Recognition of a DsrE/DsrF-like protein by a minibinder

The target is a DsrE/DsrF-like family protein from Bacillales, possibly a single domain of it. Its binding site combines a β-strand available for backbone pairing with a neighbouring helix, and presents hydrophobic side chains bordered by arginines.

Target sequence: MHIGIMITAAPGSASLFTAERLIRAVLARQWNISLFFMDNGVQAMNRFLPLLTDGQPPSSENRLQCIVCAHNCEERGIQISSEIKAGSQADWARIVNEAERVMVFG

Starting minibinder, 77 residues: MPPPKYSTSVAMRPKEKDPEEAKDTKRTFRFDGIPIKAKIVGNTIYLTFETDDEEDLEKFADALFEILINFDVIIEQ

This is the structural model for those sequences.
Amino acid sequence: MHIGIMITAAPGSASLFTAERLIRAVLARQWNISLFFMDNGVQAMNRFLPLLTDGQPPSSENRLQCIVCAHNCEERGIQISSEIKAGSQADWARIVNEAERVMVFG
Amino acid sequence: MPPPKYSTSVAMRPKEKDPEEAKDTKRTFRFDGIPIKAKIVGNTIYLTFETDDEEDLEKFADALFEILINFDVIIEQ
Repeated sequence: MHIGIMITAAPGSASLFTAERLIRAVLARQWNISLFFMDNGVQAMNRFLPLLTDGQPPSSENRLQCIVCAHNCEERGIQISSEIKAGSQADWARIVNEAERVMVFG
Repeated sequence: MPPPKYSTSVAMRPKEKDPEEAKDTKRTFRFDGIPIKAKIVGNTIYLTFETDDEEDLEKFADALFEILINFDVIIEQ
């Protein structure tokens, strides 16, 4: 199962807390996730770095991809972590096309 | 009524696009006694959960996973 998730919710929000918990449950099921951060959600990208950098980087077991809207980061003066792909709405459109389910946490 | 301390919103849809003629339907789902308000527009489920208790957010996340698993059944009801 491949799930696409858009995060527009800022750090400290109930929506982001819920998203993080759901993402951990989906990964425990060995499903694949594409996360896309935009708007105020770009401020949340670093909350997910531990899930990307757990010390076991075999590509066949990497079920989480993180992408952030570069324009929204630029607008906010936010540096993009090297583990996260700098992307755009074209990346979200691709995720919507590939995933079996999509979710928006706002 | 005072607003709740915690409110979260989720929109969930299948890969295929929604038909635009679908009507607005409101439901409440209960998972382990937690009421979750739902609005269904076409193939999209919009979920809202409001609580004063931060610990209930974990229960909502678990319920949201169950909704994700049962998505097609929920939409067809």

The binder's first strand pairs with the target backbone at V102 and V104. Its first helix lies across the target helix that carries F17, R21 and L22, and reaches target strand residues R101, M103 and F105. All structures and effects on binding described here are computed predictions, not measurements. Each mutant is compared with the parent sequence, the best design so far, and replaces it only if it improves on it.

1. The first mutant is M12K/L64S/F71K. Predicted affinity for the target falls sharply. In the parent sequence, L64 sits against target L22, M103 and F105, while M12 meets target M103 and F71 lies along target R101. The mutant cannot be placed reliably. Serine probably leaves the hydrophobic patch unfilled, and the lysines bring positive charge near a methionine and an arginine, but their separate costs are unknown.

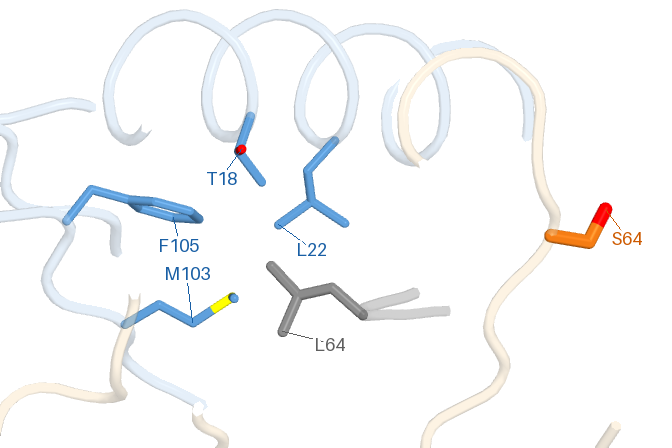
L64S overlaid on the parent pose, with the old side chain gray, the new one orange, and target T18, L22, M103 and F105 blue. In every panel, a dashed line is a polar contact in that particular model; the description keeps to bonds found in a majority of the models.

2. If the binder acquires R13Q/F65L, the complex is expected to be about as stable as before. Glutamine keeps the backbone hydrogen bond to target V102, though not the arginine's packing there. Leucine retains target L22 and R29 but gives up A25 and V26, and binder L64 loses target M103. These lost contacts appear dispensable here, and the parent sequence stays.

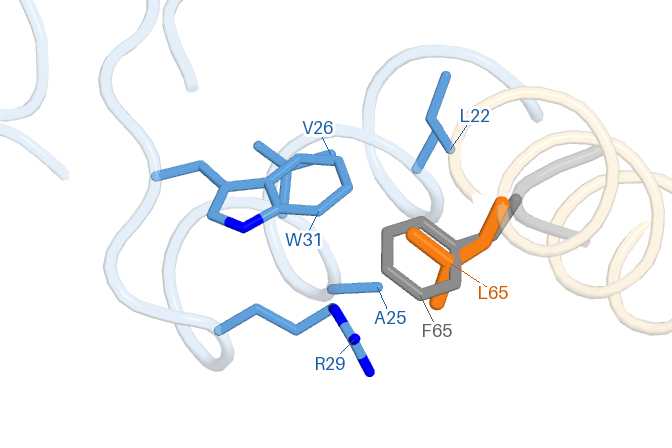
F65L beside target L22, A25, V26, R29 and W31.

3. The S7L/E58Q/I69F mutant is predicted to bind less tightly than the parent sequence. Binder E58 originally rests against target F17 and R21, whereas S7 only grazes target A14 and S15, and I69 grazes R29 and W31. No dependable arrangement emerges for the mutant. Removing a negative charge near R21 or crowding the marginal positions could each contribute.

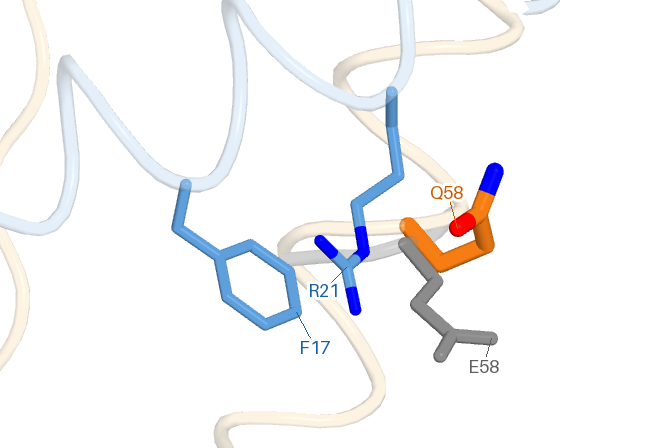
E58Q with target F17 and R21.

4. Next comes M12L/L57D/F65M. Computed affinity is much worse. The original side chains all make nonpolar contacts: M12 with target M103, L57 with target A14 and F17, and F65 with the target helix around A25. The new contacts cannot be assigned. Aspartate is a plausible liability, since a carboxylate sheds water at a cost that a nonpolar surface cannot repay, but it is not tested separately.

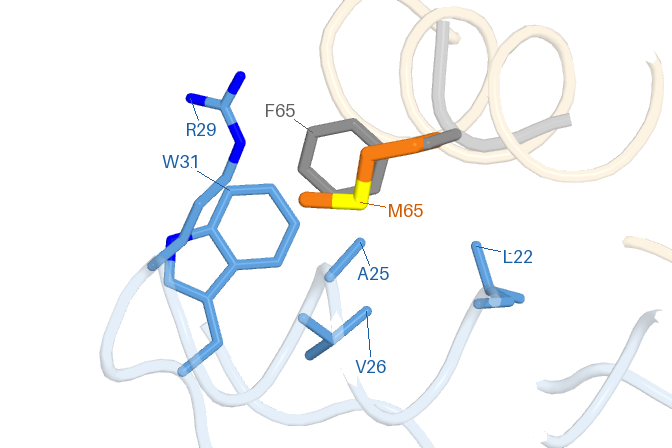
F65M among target L22, A25, V26, R29 and W31.

5. With Y6E/R13S/P14D, the modelled complex is far less stable. In the parent sequence, Y6 covers target A14, R13 pairs with target V102, and loop residue P14 skims target E100 and R101. The mutant's placement is uncertain. Loss of the aromatic ring, a loosened strand end and an acid near E100 are all possible causes.

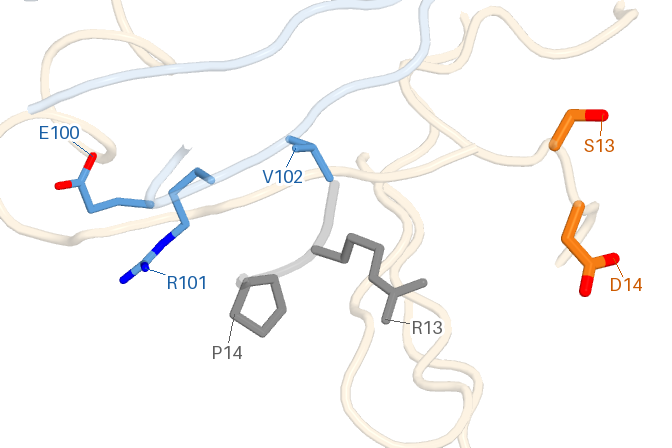
R13S/P14D overlaid on the parent pose, near target E100, R101 and V102.

6. The R13L/K15Y mutant may well bind as tightly as the parent sequence, according to the prediction. Leucine preserves both the backbone hydrogen bond and the packing at target V102, suggesting that position 13 need not be charged. Tyrosine loses the lysine's contact with target A99 and finds no lasting partner, and the salt bridge from binder D72 to target R101 disappears. Neither mutation is carried forward.

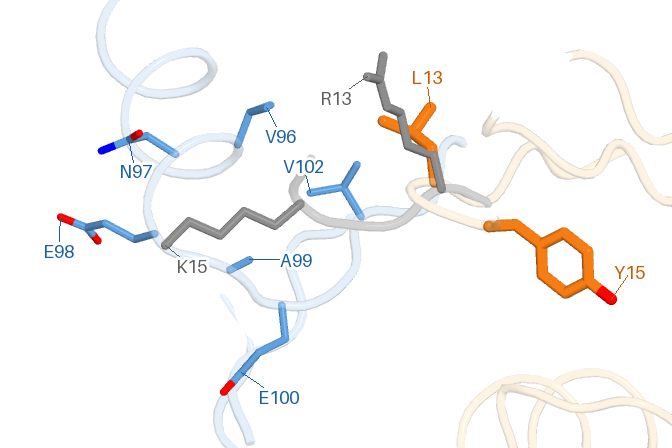
R13L/K15Y beside target V96 to E100 and V102.

7. The single mutation K15F follows. Predicted affinity declines. The loop lysine normally leans on target A99, and with phenylalanine the binder has no well-defined position. An aromatic ring may suit these polar surroundings poorly, yet tyrosine is tolerated alongside R13L, and the contacts do not explain the difference.

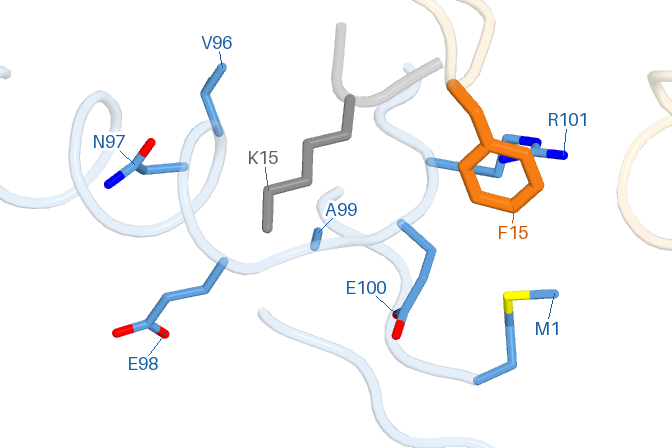
K15F overlaid on the parent pose, with target M1 and V96 to R101.

8. Should the binder acquire S7G/E58K, the complex is expected to be much less stable. Binder S7 lightly contacts target A14 and S15, and E58 lies against target F17 and R21. The mutant gives no trustworthy geometry, but lysine could repel R21 and glycine could weaken the strand. Both E58 replacements so far remove an acid beside that arginine, although neither is made alone.

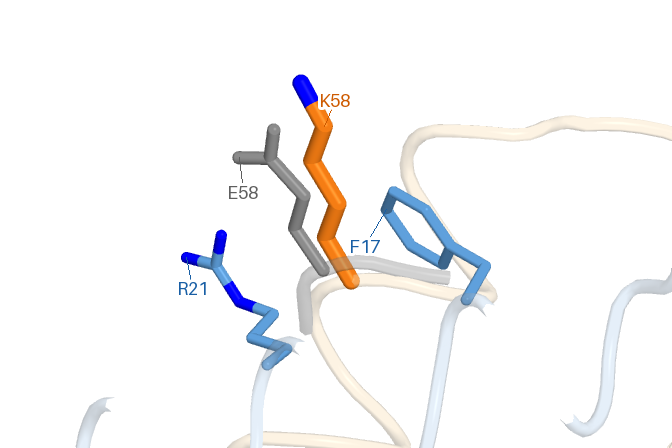
E58K next to target F17 and R21.

9. The K15Q/F65L mutant is predicted to bind about as tightly as the parent sequence, which is retained. Glutamine exchanges contact with target A99 for a glancing approach to E100 and R101. Leucine keeps only target L22 of the phenylalanine's partners. A smaller hydrophobic residue again seems sufficient at binder position 65.

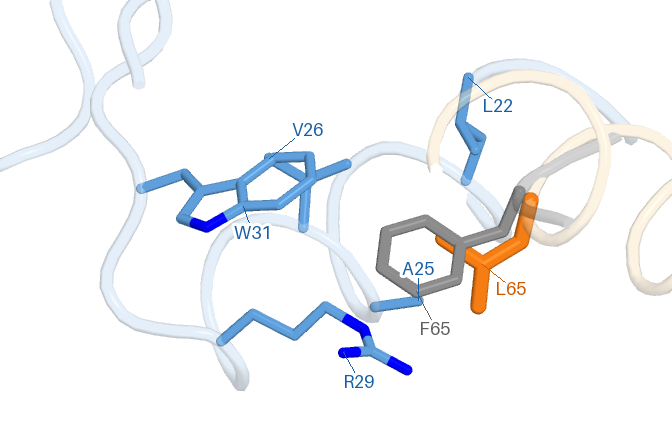
F65L facing target L22, A25, V26, R29 and W31.

10. Here the mutation is T8H. Modelled affinity worsens. Threonine in the binder's first strand fits against target S15, whereas the histidine mutant cannot be positioned with confidence. The imidazole ring is probably too bulky for this spot, and it also lacks the β-branching that favours a strand.

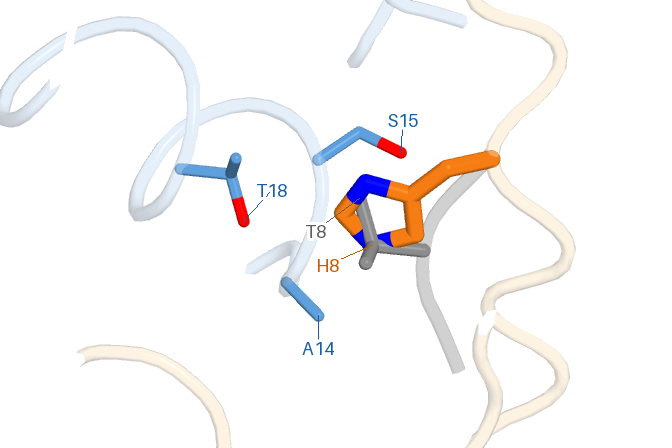
T8H near target A14, S15 and T18.

11. Given S9G/V10L/L57M, the complex is predicted to be far less stable. Binder V10 originally meets target M103 and F105, S9 brushes target S15 and V104 to G106, and L57 covers target A14 and F17. The new interface is unresolved. Glycine beside a residue that has lost its β-branching may disrupt the pairing strand, though the helix mutation could also contribute.

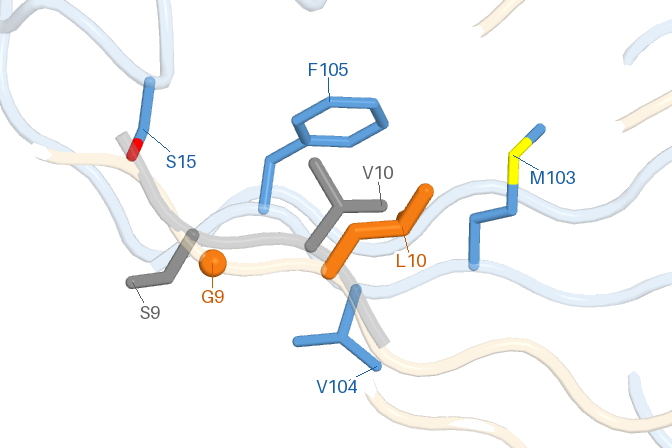
S9G/V10L with target S15, M103, V104 and F105.

12. Taken alone, M12L is expected to make the binder hold the target less tightly. Methionine lies against target M103, and no reliable complex is obtained with leucine. Hydrophobicity thus seems insufficient at this strand position, where the shape of leucine, branched at its γ-carbon, may fit poorly.

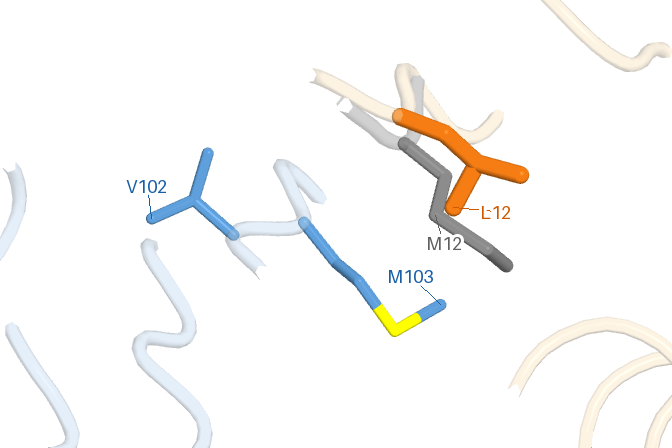
M12L beside target V102 and M103.

13. The same position now receives M12I. Predicted affinity improves. Isoleucine contacts target M103 just as methionine does, so the identity of the partner does not explain the gain. Its β-branch may steady the strand or fit the surface more closely, either of which would distinguish it from leucine. M12I enters the parent sequence.

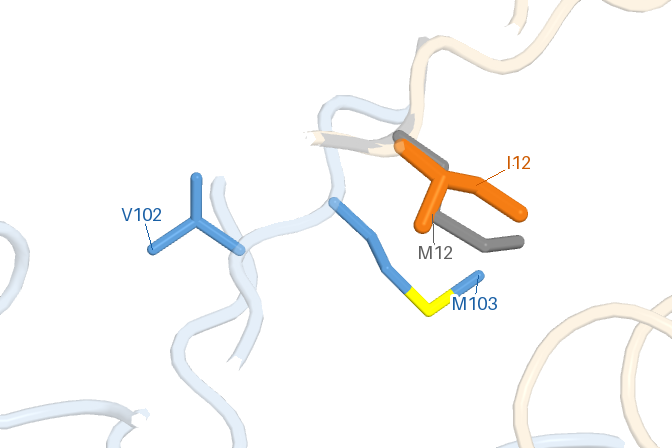
M12I beside target V102 and M103.

14. If the binder then acquires T8V/R13A, the complex is expected to be more stable. Valine forfeits the threonine's hydrogen bond to target S15 but keeps its packing with A14 and S15 and extends it to T18. Alanine retains the backbone bond to target V102 without the arginine's packing, and binder S9 gains a backbone bond to target G106. A closer-fitting strand is a reasonable explanation, though neither mutation can be credited separately. Both are carried forward.

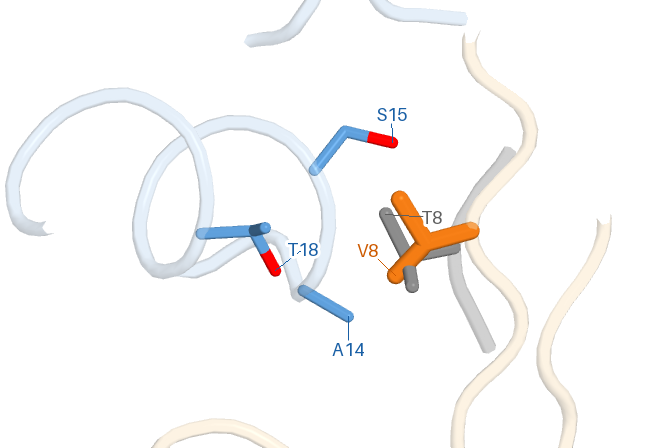
T8V with target A14, S15 and T18.

15. The A11I/K15P/F65L mutant is computed to bind about as tightly as the new parent sequence. Position 11 keeps its backbone bond to target V104. Proline, having no amide hydrogen, still touches target E100 but loses the backbone bond there and the contact with A99. Leucine retains target R29 and releases A25 and V26. Elsewhere, binder E54 reaches target F17 and E58 trades a backbone hydrogen bond to target R21 for a salt bridge, while V8 and S9 lose target T18 and G106. Gains and losses may cancel, and the mutant is not adopted.

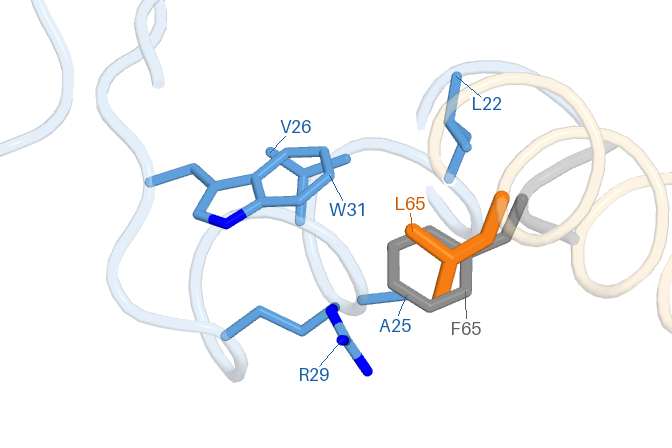
F65L alongside target L22, A25, V26, R29 and W31.

16. The next combination is A11I/P14G/E54L. Computed affinity rises. Where binder E54 has no persistent contact, leucine rests against target F17. Position 11 still bonds to the backbone of target V104, and position 14 remains at the fringe of target E100 and R101. Binder V8 and S9 again lose target T18 and G106. Extra nonpolar cover for F17 is an attractive explanation, but no mutant isolates it. All three mutations join the parent sequence.

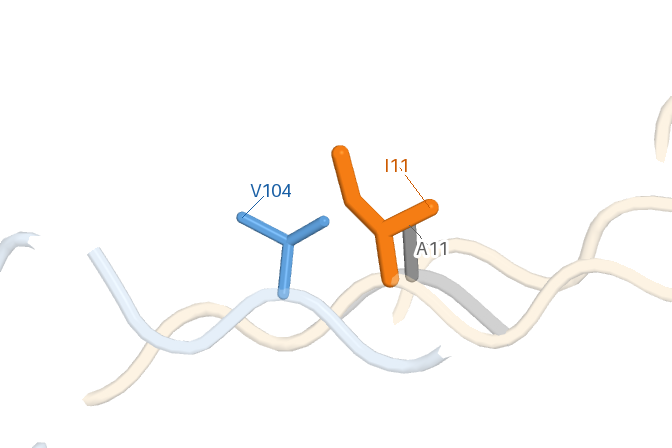
A11I next to target V104.

17. With F65L as its only new mutation, the binder is predicted to form a complex about as stable as before. Phenylalanine spans target L22, A25, V26 and R29, whereas leucine holds only R29, and binder A61 loses target T18. The ring's broad contact apparently adds little over what leucine provides. The parent sequence keeps F65.

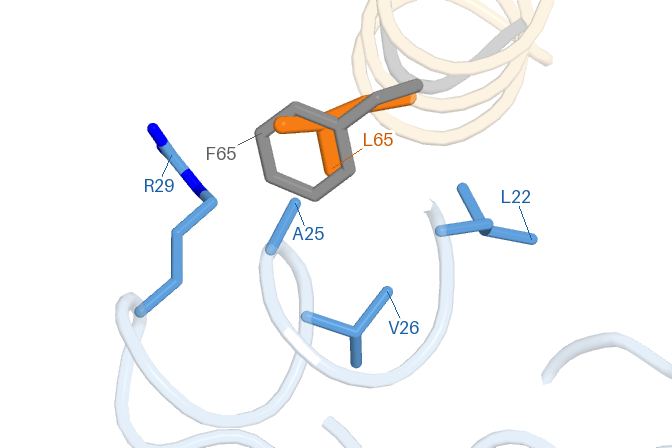
F65L with target L22, A25, V26 and R29.

18. The A13D/F71K/D72Q mutant is expected to bind far less tightly than the parent sequence. Aspartate preserves the backbone bond to target V102. Lysine lies along target R101 as phenylalanine does, but brings a like charge close to it, while glutamine abolishes the salt bridge to that arginine. Binder A61 and I69 also lose target T18 and R29. Turning attraction into repulsion at R101 is a likely cause, although a cost from A13D cannot be excluded.

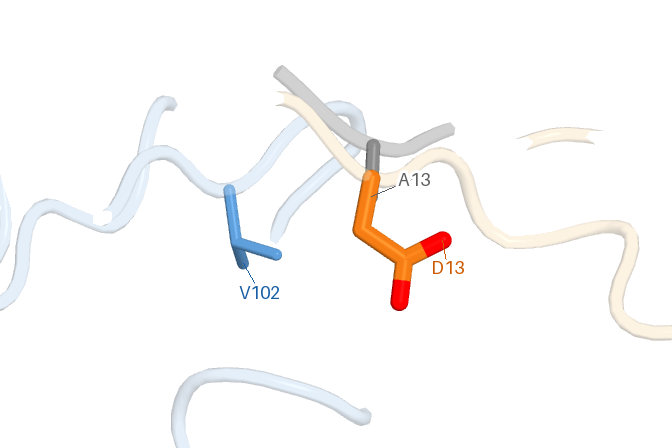
A13D beside target V102.

19. The binder now receives A61M/L64E. Predicted affinity drops steeply. In the parent sequence, the small A61 sits against target T18 and R21, and L64 covers target L22, M103 and F105. No credible binding geometry remains. Methionine may crowd the facing helices, and glutamate would place a charge in a hydrophobic patch. The parent sequence stands.

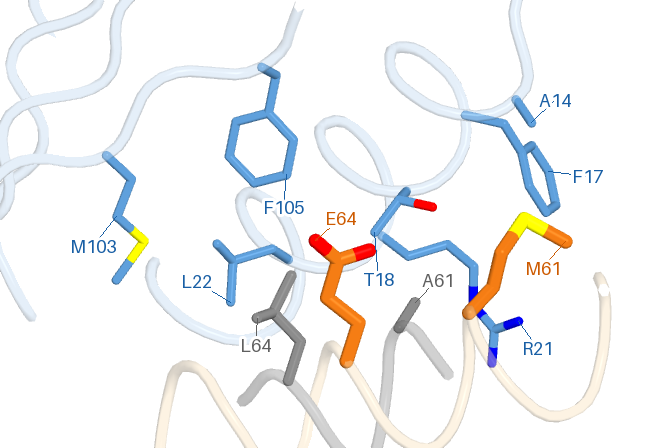
A61M/L64E among target A14, F17, T18, R21, L22, M103 and F105.

The best design is mutant 16, which differs from the start by T8V/A11I/M12I/R13A/P14G/E54L. It is predicted to bind far better than the starting minibinder, and its interface is modelled with confidence.

Final sequence: MPPPKYSVSVIIAGKEKDPEEAKDTKRTFRFDGIPIKAKIVGNTIYLTFETDDLEDLEKFADALFEILINFDVIIEQ

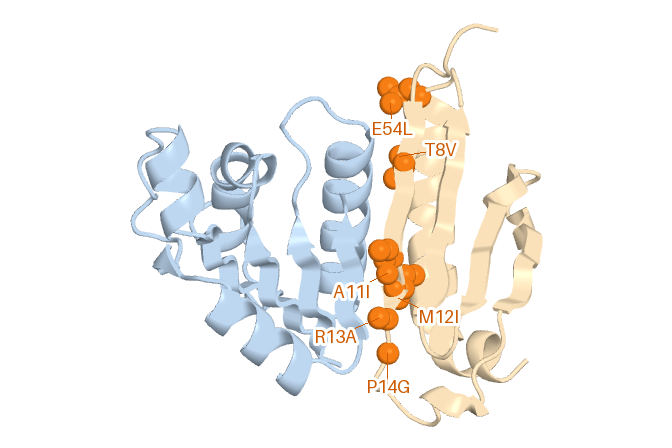
The whole final complex, with the target pale blue, the binder pale orange and the side chains that differ from the start as orange spheres.

The predictions favour a binder that pairs a strand with the target's strand and covers the adjacent hydrophobic surface with a helix. Along the binder strand they prefer β-branched nonpolar residues: V8 against target A14 and S15, V10 against target F105, and I12 against target M103, with Y6 also covering target A14. Positions 11 and 13 bond to target V104 and V102 through the backbone and accept several side chains.

On the binder helix, the favoured arrangement places L54 and L57 against target F17, F60 and a small A61 against target T18, L64 on the patch formed by target L22, M103 and F105, and L68 near target W31. Position 65 accepts phenylalanine or leucine. Acids face the target's arginines, E58 and D62 at R21 and D72 at R101, and binder F71 gives R101 an uncharged neighbour.

Histidine at binder position 8, leucine at 12 and phenylalanine at 15 each weaken predicted binding on their own. Combined mutants suggest, less conclusively, avoiding polar or charged residues at 57 and 64, lysine at 12, 58 or 71, and glycine within the pairing strand.